# Designing a minibinder for a glycosyltransferase 2-like protein

A surface that mixes aromatic rings with charged side chains asks two things of a binder. The rings offer nonpolar area to bury, while the charged groups need water or a polar partner. The site studied here, on a glycosyltransferase 2-like domain-containing protein from Wenzhouxiangella limi, posed that problem with phenylalanines, histidines and arginines spread mostly over loops and helices.

The target sequence was: MTGMEKASIFVSIAAFCDPFLRFTIESLFKQASVPETLVLGVVDQSAEPIGPWLAAQPFADQVRYLHIDPLHSRGVCWARHLAQTLYDDEAYFLQVDSHTWFAARCDDALRAGDRKIAGGFHRAQRHRLSEPAHRLAQVRPGQGVAVMSELRPCLSPGPGC

The starting binder, with 63 residues and three helices, was: NYEPFLRMILDILGDYDTKEERRDVLREIVDVLDENRDYFSEKEVKDFYKAVDFVQKYFGISL

Backbone model:
């Protein structure tokens, strides 16, 4: 089974001066079972852009990267909208915070419709990851794993918050 | 500079209402960094722990 037979996953990441951004990206590529099917859209609103670091990585050609001066930021919804513009018809759409860690084989879990793909530190994210009955019908900033049901097999419906 | 780590931690902990909750979450943040030290430079790790020290004193937390 080659990576071409597994559906592609677009991962949207908007970061605002977040020192965990590189960790989030590396965790994703390390934990995925078929990392070659990942495409990242990264909006990096930082004084110290990670672009040069990204260019040196083995997954450099899988990351669509925009740097924005943090003084020009128009907030989280705006940044997430910019990240969505990097999507190009990948089969799944996953939105995560810039300080997220991923479960082993998170890509397989996402395709299978599992809820426990990634973790976050915010109360809503911790609560949602432990709540198996919750309906996750919308993309929400900082809420941990974006819901597979809202991403199957279509885009997030426009600018999210 | 440890300010970005401090900002991130304070933003996360602001979700919580009790000292016990904040301690548990701070422990989790520290554990994640410790388990993934290789993703961070030596300077970044030092800056992270400076931020953690500040947070411990600010909220009266002991890990």
């Amino acid at each position: 089974m080659t990576g071409m037979e597994k559906a592609s996953i677009f991962v949207s990441i908007a970061a605002f001066c977040d020192p965990f951004l590189r960790f989030t990206i590396e965790s994703l590529f390390k934990q995925a079972s078929v990392p070659e099917t990942l495409v990242l859209g990264v909006v990096d609103q930082s004084a110290e852009p990670i672009g040069p670091w990204l260019a040196a990585q083995p997954f450099a050609d899988q990351v669509r990267y925009l740097h924005i001066d943090p003084l020009h930021s128009r907030g989280v919804c705006w940044a997430r909208h910019l990240a969505q513009t990097l999507y190009d018809d990948e089969a799944y759409f996953l939105q995560v915070d810039s300080h997220t860690w991923f479960a082993a084989r998170c890509d397989d879990a996402l395709r299978a419709g599992d809820r426990k793909i990634a973790g976050g530190f915010h109360r809503a994210q911790r609560h949602r990851l432990s709540e198996p009955a919750h309906r996750l019908a919308q993309v929400r900033p900082g809420q941990g794993v974006a819901v597979m049901s809202e991403l199957r097999p279509c885009l997030s419906p426009g600018p999210g918050c | 500079n440890y300010e970005p780590f401090l900002r991130m931690i304070l933003d996360i902990l602001g979700d919580y209402d009790t000292k016990e909750e904040r301690r548990d979450v701070l422990r989790e943040i520290v554990d994640v960094l410790d388990e993934n030290r290789d993703y961070f430079s030596e300077k970044e790790v030092k800056d992270f722990y400076k931020a953690v020290d500040f947070v411990q004193k600010y909220f009266g937390i002991s890990l």

All structures and shifts in binding described here were computed, and none was checked by experiment. Each variant was built on the working design, meaning the best one so far, and compared with it.

1. The first change was D24E, in the binder's second helix, where D24 had no steady contact with the target. Predicted affinity came out about level, and the starting binder remained the working design. Glutamate carried the same charge one carbon farther out, but it found no lasting partner either.

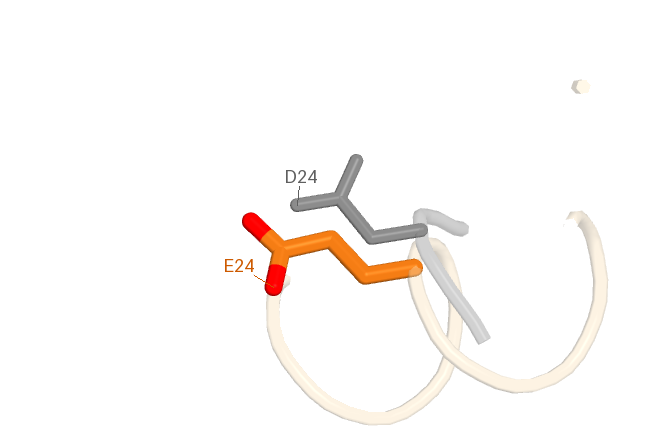
The D24E change, with the old side chain in gray and the new one in orange; target residues, blue in these close-ups, were too distant to draw here. The close-ups each come from a single predicted structure, whose polar contacts are dashed; the text follows the consensus of the predictions, so the two can differ.

2. D17S changed a binder loop residue that formed a salt bridge with target R123. The variant was predicted to associate about as readily as the working design and was not kept. Serine only grazed that arginine, which suggested that the bridge was worth little, as is common for charge pairs exposed to water.

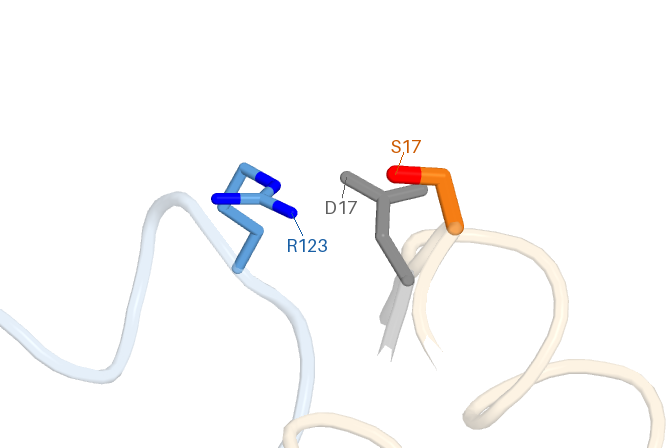
The D17S change beside target R123.

3. R7K and E44Q came together. Binder R7, in the first helix, brushed target F16 and C17, while binder E44, in the third, formed a salt bridge with target R22. The pair seemed to hurt binding in the prediction and was dropped. The binder could not be placed reliably, so its new contacts were unknown. Removing the charge opposite target R22 was a plausible cause, though neither change was tested alone.

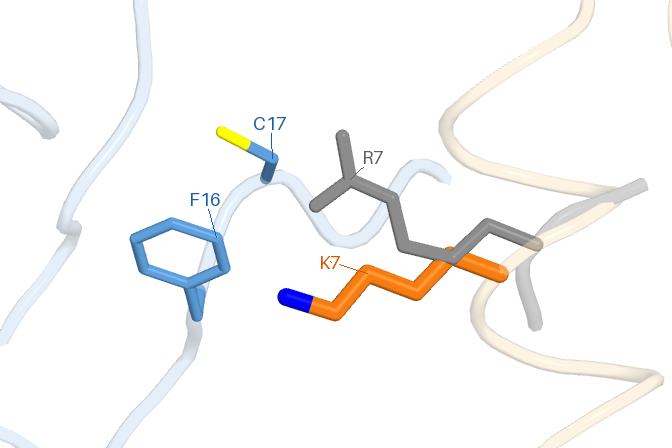
The R7K change with target F16 and C17.

4. F5Y was paired with K50E. Binder F5, in the first helix, rested against target P19 and F20, and binder K50, in the third, had no steady contact. The variant's predicted grip was tighter than before, and it became the working design. Tyrosine kept both of the old ring's contacts, binder E50 found no partner, and binder F48 now met target F20. The gain may have come from adjusted packing or from a more negative binder facing an arginine-rich site, but the two changes could not be separated.

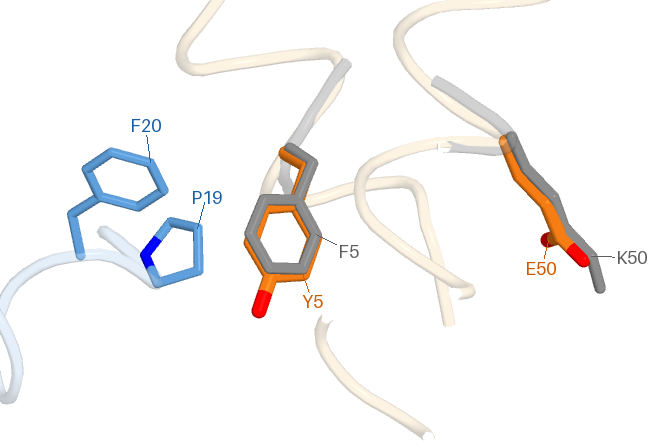
The F5Y and K50E changes, with target P19 and F20.

5. Next came Y5R and V32I. Binder Y5 lay against target P19 and F20, and binder V32, in the second helix, against target F23, W101 and F121. By the model's reckoning this was a far weaker binder, and it was discarded. No trustworthy arrangement of the complex emerged. Arginine may have put a charge against nonpolar surface, or the larger isoleucine may have crowded the target's rings.

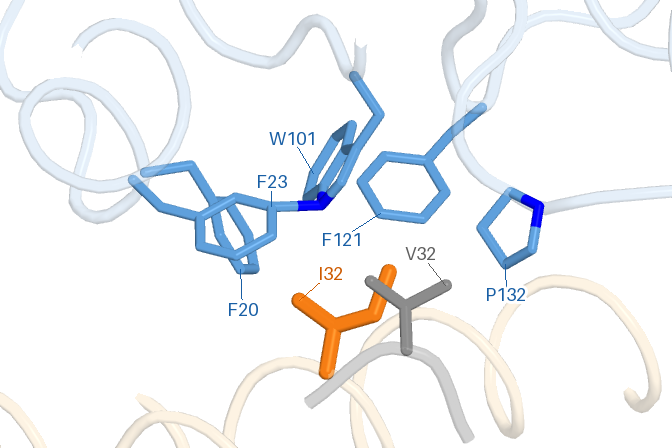
The V32I change among target F20, F23, W101, F121 and P132.

6. Y39M changed the end of the binder's second helix, where Y39 leaned on target F23 and E26 and made a backbone hydrogen bond to target R22. Predicted affinity rose sharply, and the change joined the working design. Methionine preserved those contacts and also nestled against target R22. Binder I29 and V32 both gained contact with target F20, while binder Y5, V32 and F40 lost touch with target F20, W101 and F23, respectively. The flexible side chain probably let the helix settle in a way that the rigid ring had not.

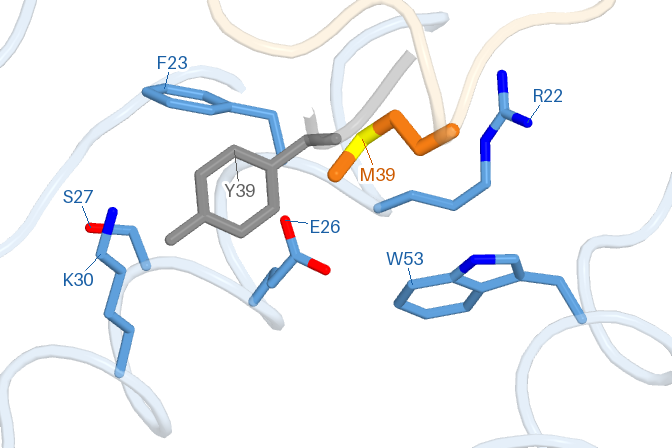
The Y39M change with nearby target residues, including R22, F23 and E26.

7. D17S was tried on this new background, where binder D17 still paired with target R123. It seemed neutral for predicted binding and was left out. Once again serine made only glancing contact with the arginine, supporting the idea that this salt bridge was dispensable.

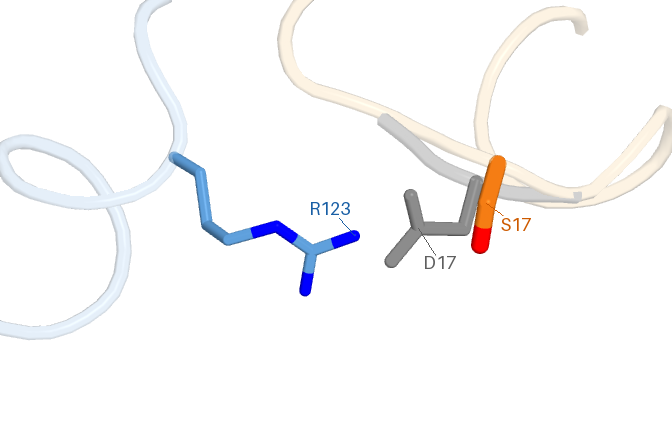
The D17S change next to target R123.

8. R7F replaced a binder arginine that now donated a hydrogen bond to the backbone of target C17. The modelled grip was neither appreciably tighter nor looser, so arginine stayed. Phenylalanine made no steady contact, implying that the lost hydrogen bond had contributed little.

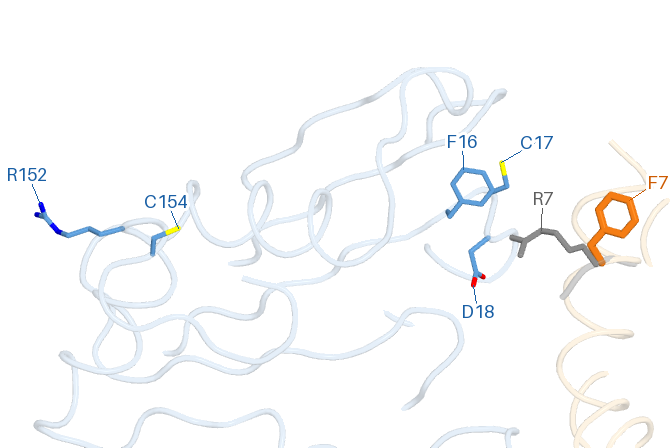
The R7F change with target F16, C17, D18, R152 and C154.

9. D15N was combined with I29F. Binder D15, at the end of the first helix, lay against target H122 and hydrogen-bonded to both it and target R123. Binder I29, in the second helix, touched target F20 and F121. The predicted grip was far looser, and neither change was kept. The binder shifted: its N15 had no steady partner, its F29 retained only target F20, and its I12 left target F121 and H122. Losing the aspartate's charge could have weakened the hydrogen bonds, or the bulky ring could have displaced the helix.

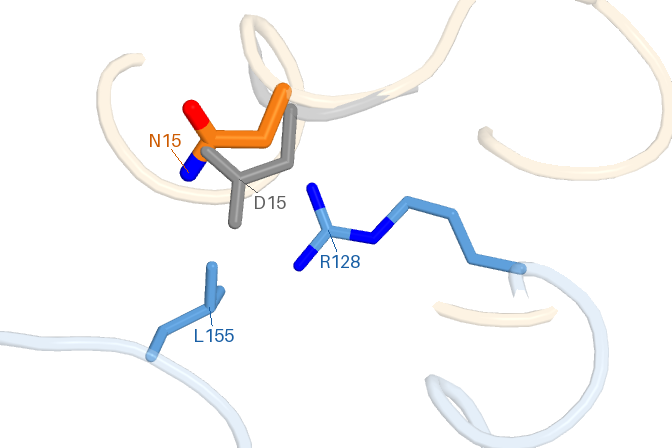
The D15N change, with the old binder laid onto the new pose and target R128 and L155 drawn.

10. R7M and V25Y altered the binder's hydrogen bond donor to target C17 and a second-helix valine that sat against target R126. The model judged this a far weaker binder, and the working design stood. Binder M7 had no steady contact, and binder Y25 only skimmed target F121. Binder D11 gained a hydrogen bond to target H122, but target R126 lost both its packing with binder Y16 and its salt bridge with binder E28. Since position 7 had tolerated phenylalanine, the large tyrosine was the likelier cause, although it was not isolated.

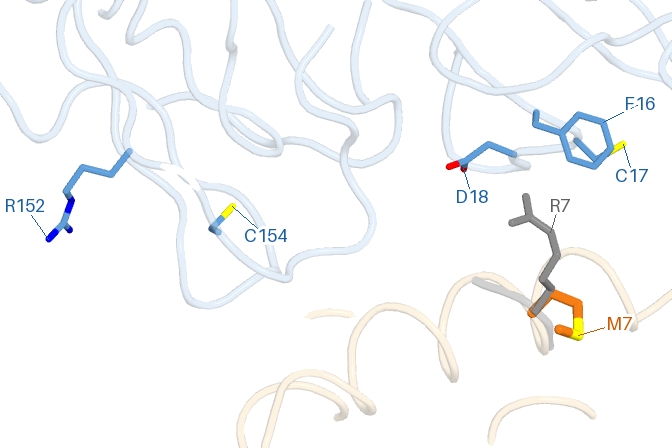
The R7M change with target F16, C17, D18, R152 and C154.

11. D34N and Y58K changed residues in the binder's second and third helices, neither in steady contact with the target. Computed affinity went up, and both were carried into the working design. The new side chains had no steady partners either, so the contacts did not explain the gain.

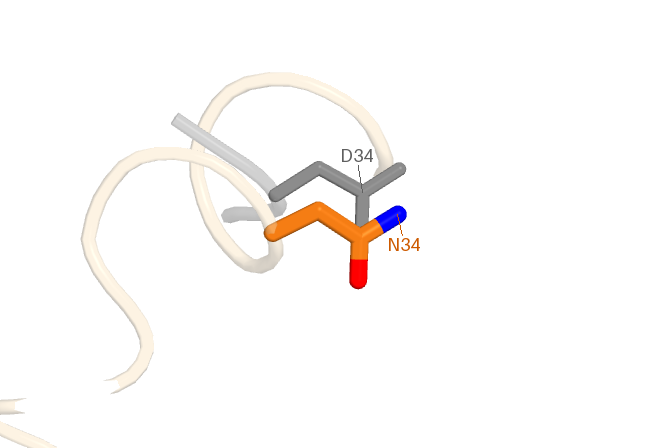
The D34N change, with no target residue near enough to draw.

12. D24E returned alongside F59Y in the third helix. Neither original binder residue had a lasting target contact. The variant was expected to associate about as readily as the working design and was set aside. Binder Y59 found no partner, while binder E24 formed a salt bridge with target R126. The cost of stripping water from the charges may have offset their attraction.

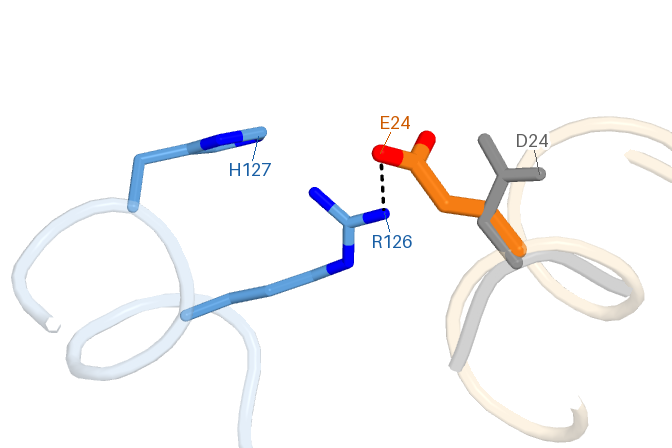
The D24E change with target R126 and H127.

13. T18S, in a binder loop, was then paired with D24E, again at positions without steady target contacts. The pair seemed to leave predicted binding about where it was and was not adopted. Neither new residue engaged the target, which suggested that the glutamate's salt bridge formed only marginally.

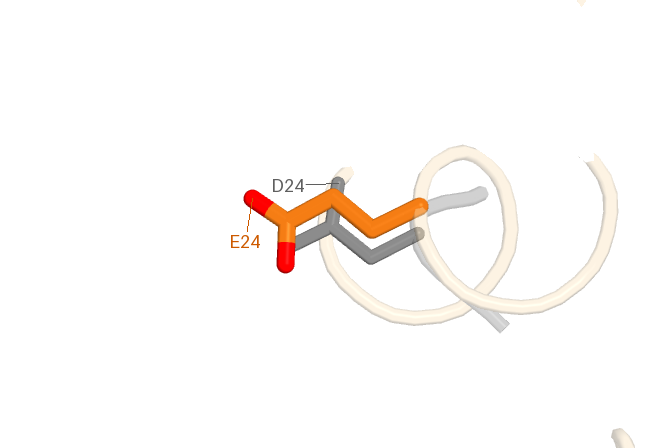
The D24E change, with no target residue within drawing distance.

14. R7Y came with D17S. In the working design, binder R7 now hydrogen-bonded to the backbone of target G160, and binder D17 only brushed target R123. The computed grip was much the same as before, so neither change was retained. Tyrosine had no steady contact and serine kept a light touch on target R123. Both positions appeared peripheral to the interface.

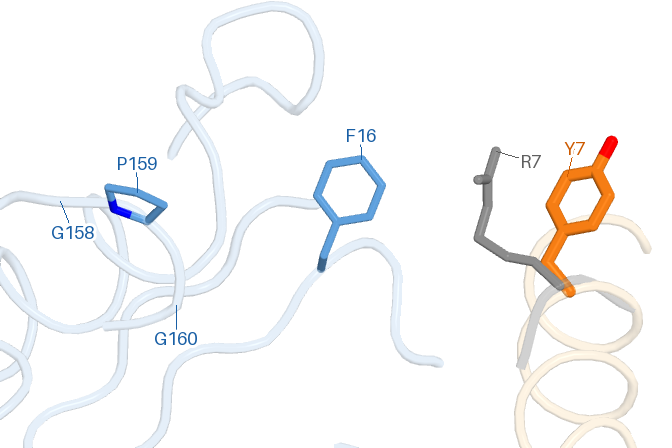
The R7Y change with target F16, G158, P159 and G160.

15. D24E was tested alone again, with binder D24 still lacking a steady partner. By the model's estimate the variant was about as good a binder as the working design, which stayed in place. Binder E24 did bridge to target R126. That arginine already paired with binder E28 in the working design, so a second acid perhaps had little to add.

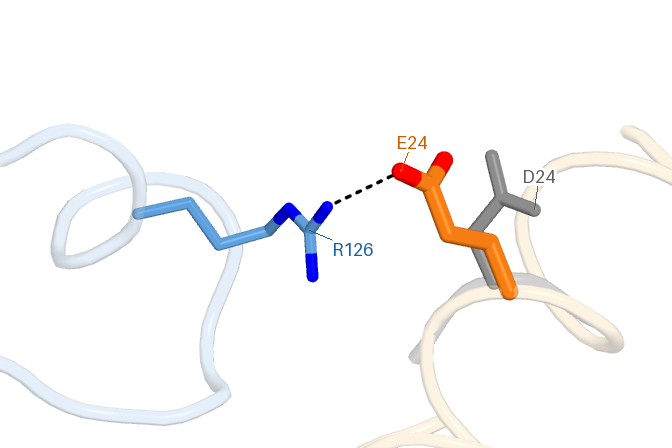
The D24E change beside target R126.

16. D17S and D24E were combined, replacing one binder aspartate that grazed target R123 and another with no steady contact. Predicted affinity was essentially flat, and the working design was unchanged. Serine grazed the same arginine and glutamate bridged to target R126. The changes apparently mattered as little together as they had separately.

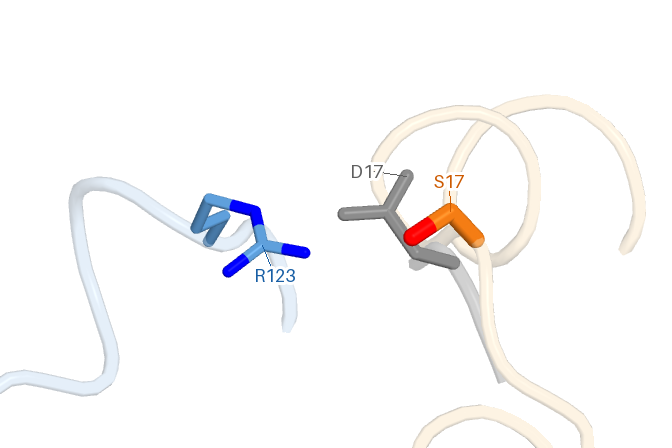
The D17S change with target R123.

17. R7F was paired with Y16E. Binder R7 hydrogen-bonded to the backbone of target G160. Binder Y16, in the loop after the first helix, lay against target R123 and R126 and hydrogen-bonded to target R126 and the backbone of target F121 and R123. The variant was predicted to associate far less readily and was dropped. Binder F7 had no steady contact, binder E16 scarcely reached target R123, and neighboring binder D15 lost its hold on target H122 and its backbone hydrogen bond to target R123. R7F alone had been neutral on an earlier background, which pointed to Y16E. A complementary charge apparently could not replace the tyrosine's shape and hydrogen bonds.

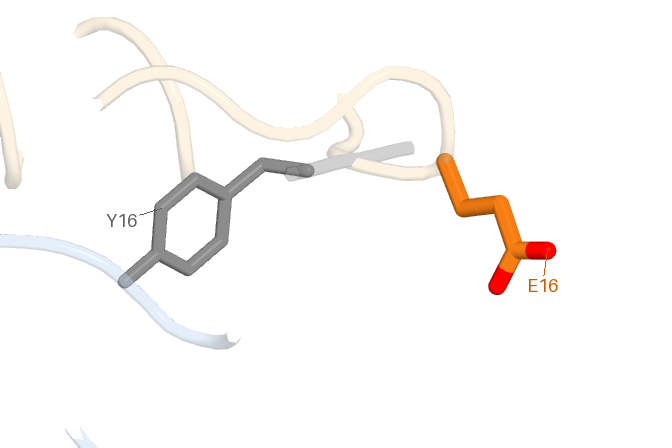
The Y16E change, with the old binder laid onto the new pose and no target residue close enough to draw.

18. I12Q and I29V changed two binder isoleucines. I12, in the first helix, touched target H99, F121 and H122, while binder I29 touched target F20 and F121. The pair seemed to hurt predicted binding badly and was not kept. The binder shifted, with its Q12 hydrogen-bonding to the backbone of target H99, its V29 making no steady contact and its D15 losing target H122. Making one side chain polar and the other shorter probably weakened the packing around target F121, though the share of each was unknown.

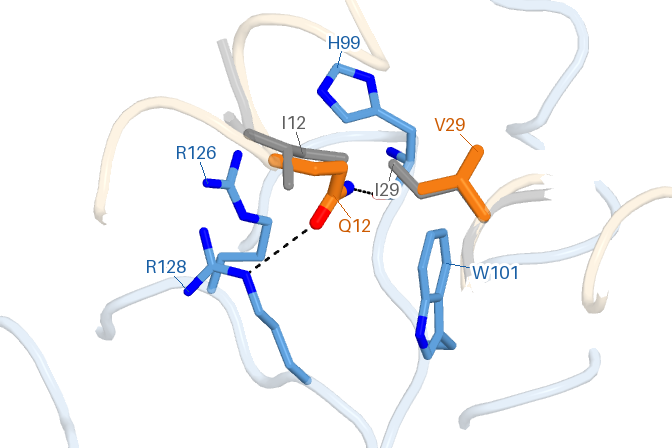
The I12Q and I29V changes, with the old binder laid onto the new pose and target H99, W101, R126 and R128 drawn.

The best design overall was variant 11, which carried F5Y, D34N, Y39M, K50E and Y58K. It was predicted to bind far better than the starting design, and its interface was modelled with confidence.

Its sequence was: NYEPYLRMILDILGDYDTKEERRDVLREIVDVLNENRDMFSEKEVKDFYEAVDFVQKKFGISL

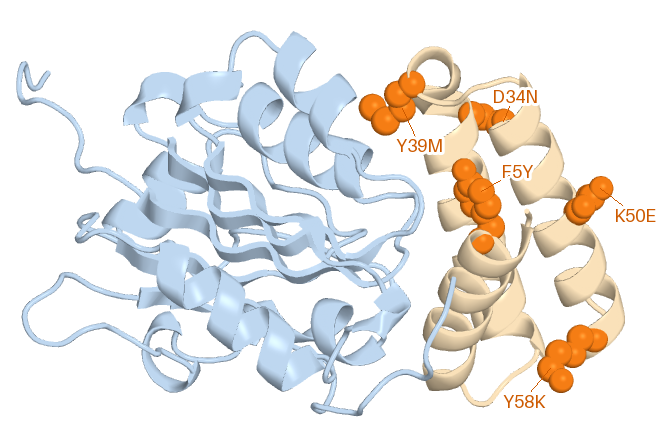
The whole final complex, with the target in pale blue, the binder in pale orange and the side chains that differ from the start as orange spheres.

For this target, the predictions favored a closely fitted nonpolar face over target F20, F23 and F121, supplied by binder M8, I12, I29, V32, L33 and F40. Beside it, the best design kept an aromatic ring at binder position 5 against target P19. Flexible methionine at binder position 39, against target R22, F23 and E26, gave the only predicted gain traceable to a single change.

The favored polar contacts centered on an aspartate at binder position 15 and a tyrosine at 16, which held the target's F121 to R123 stretch through hydrogen bonds and packing. Acids at binder positions 11, 28 and 44 paired with target R152, R126 and R22, though their individual worth was not tested. Binder positions 7, 17 and 24 tolerated substitution, and a salt bridge lost at 17 or gained at 24 made little predicted difference.

The predictions disfavored variants that put charged or strongly polar residues at binder positions 5 or 12, added bulk at 25 or 32, resized 29, neutralized 15 or 44, or traded the ring at 16 for an acid. Each of those warnings came from paired changes, so none was proof about a single residue. Together they favored preserving the fit around the target's rings and the hydrogen bonds beside them over adding more charge pairs.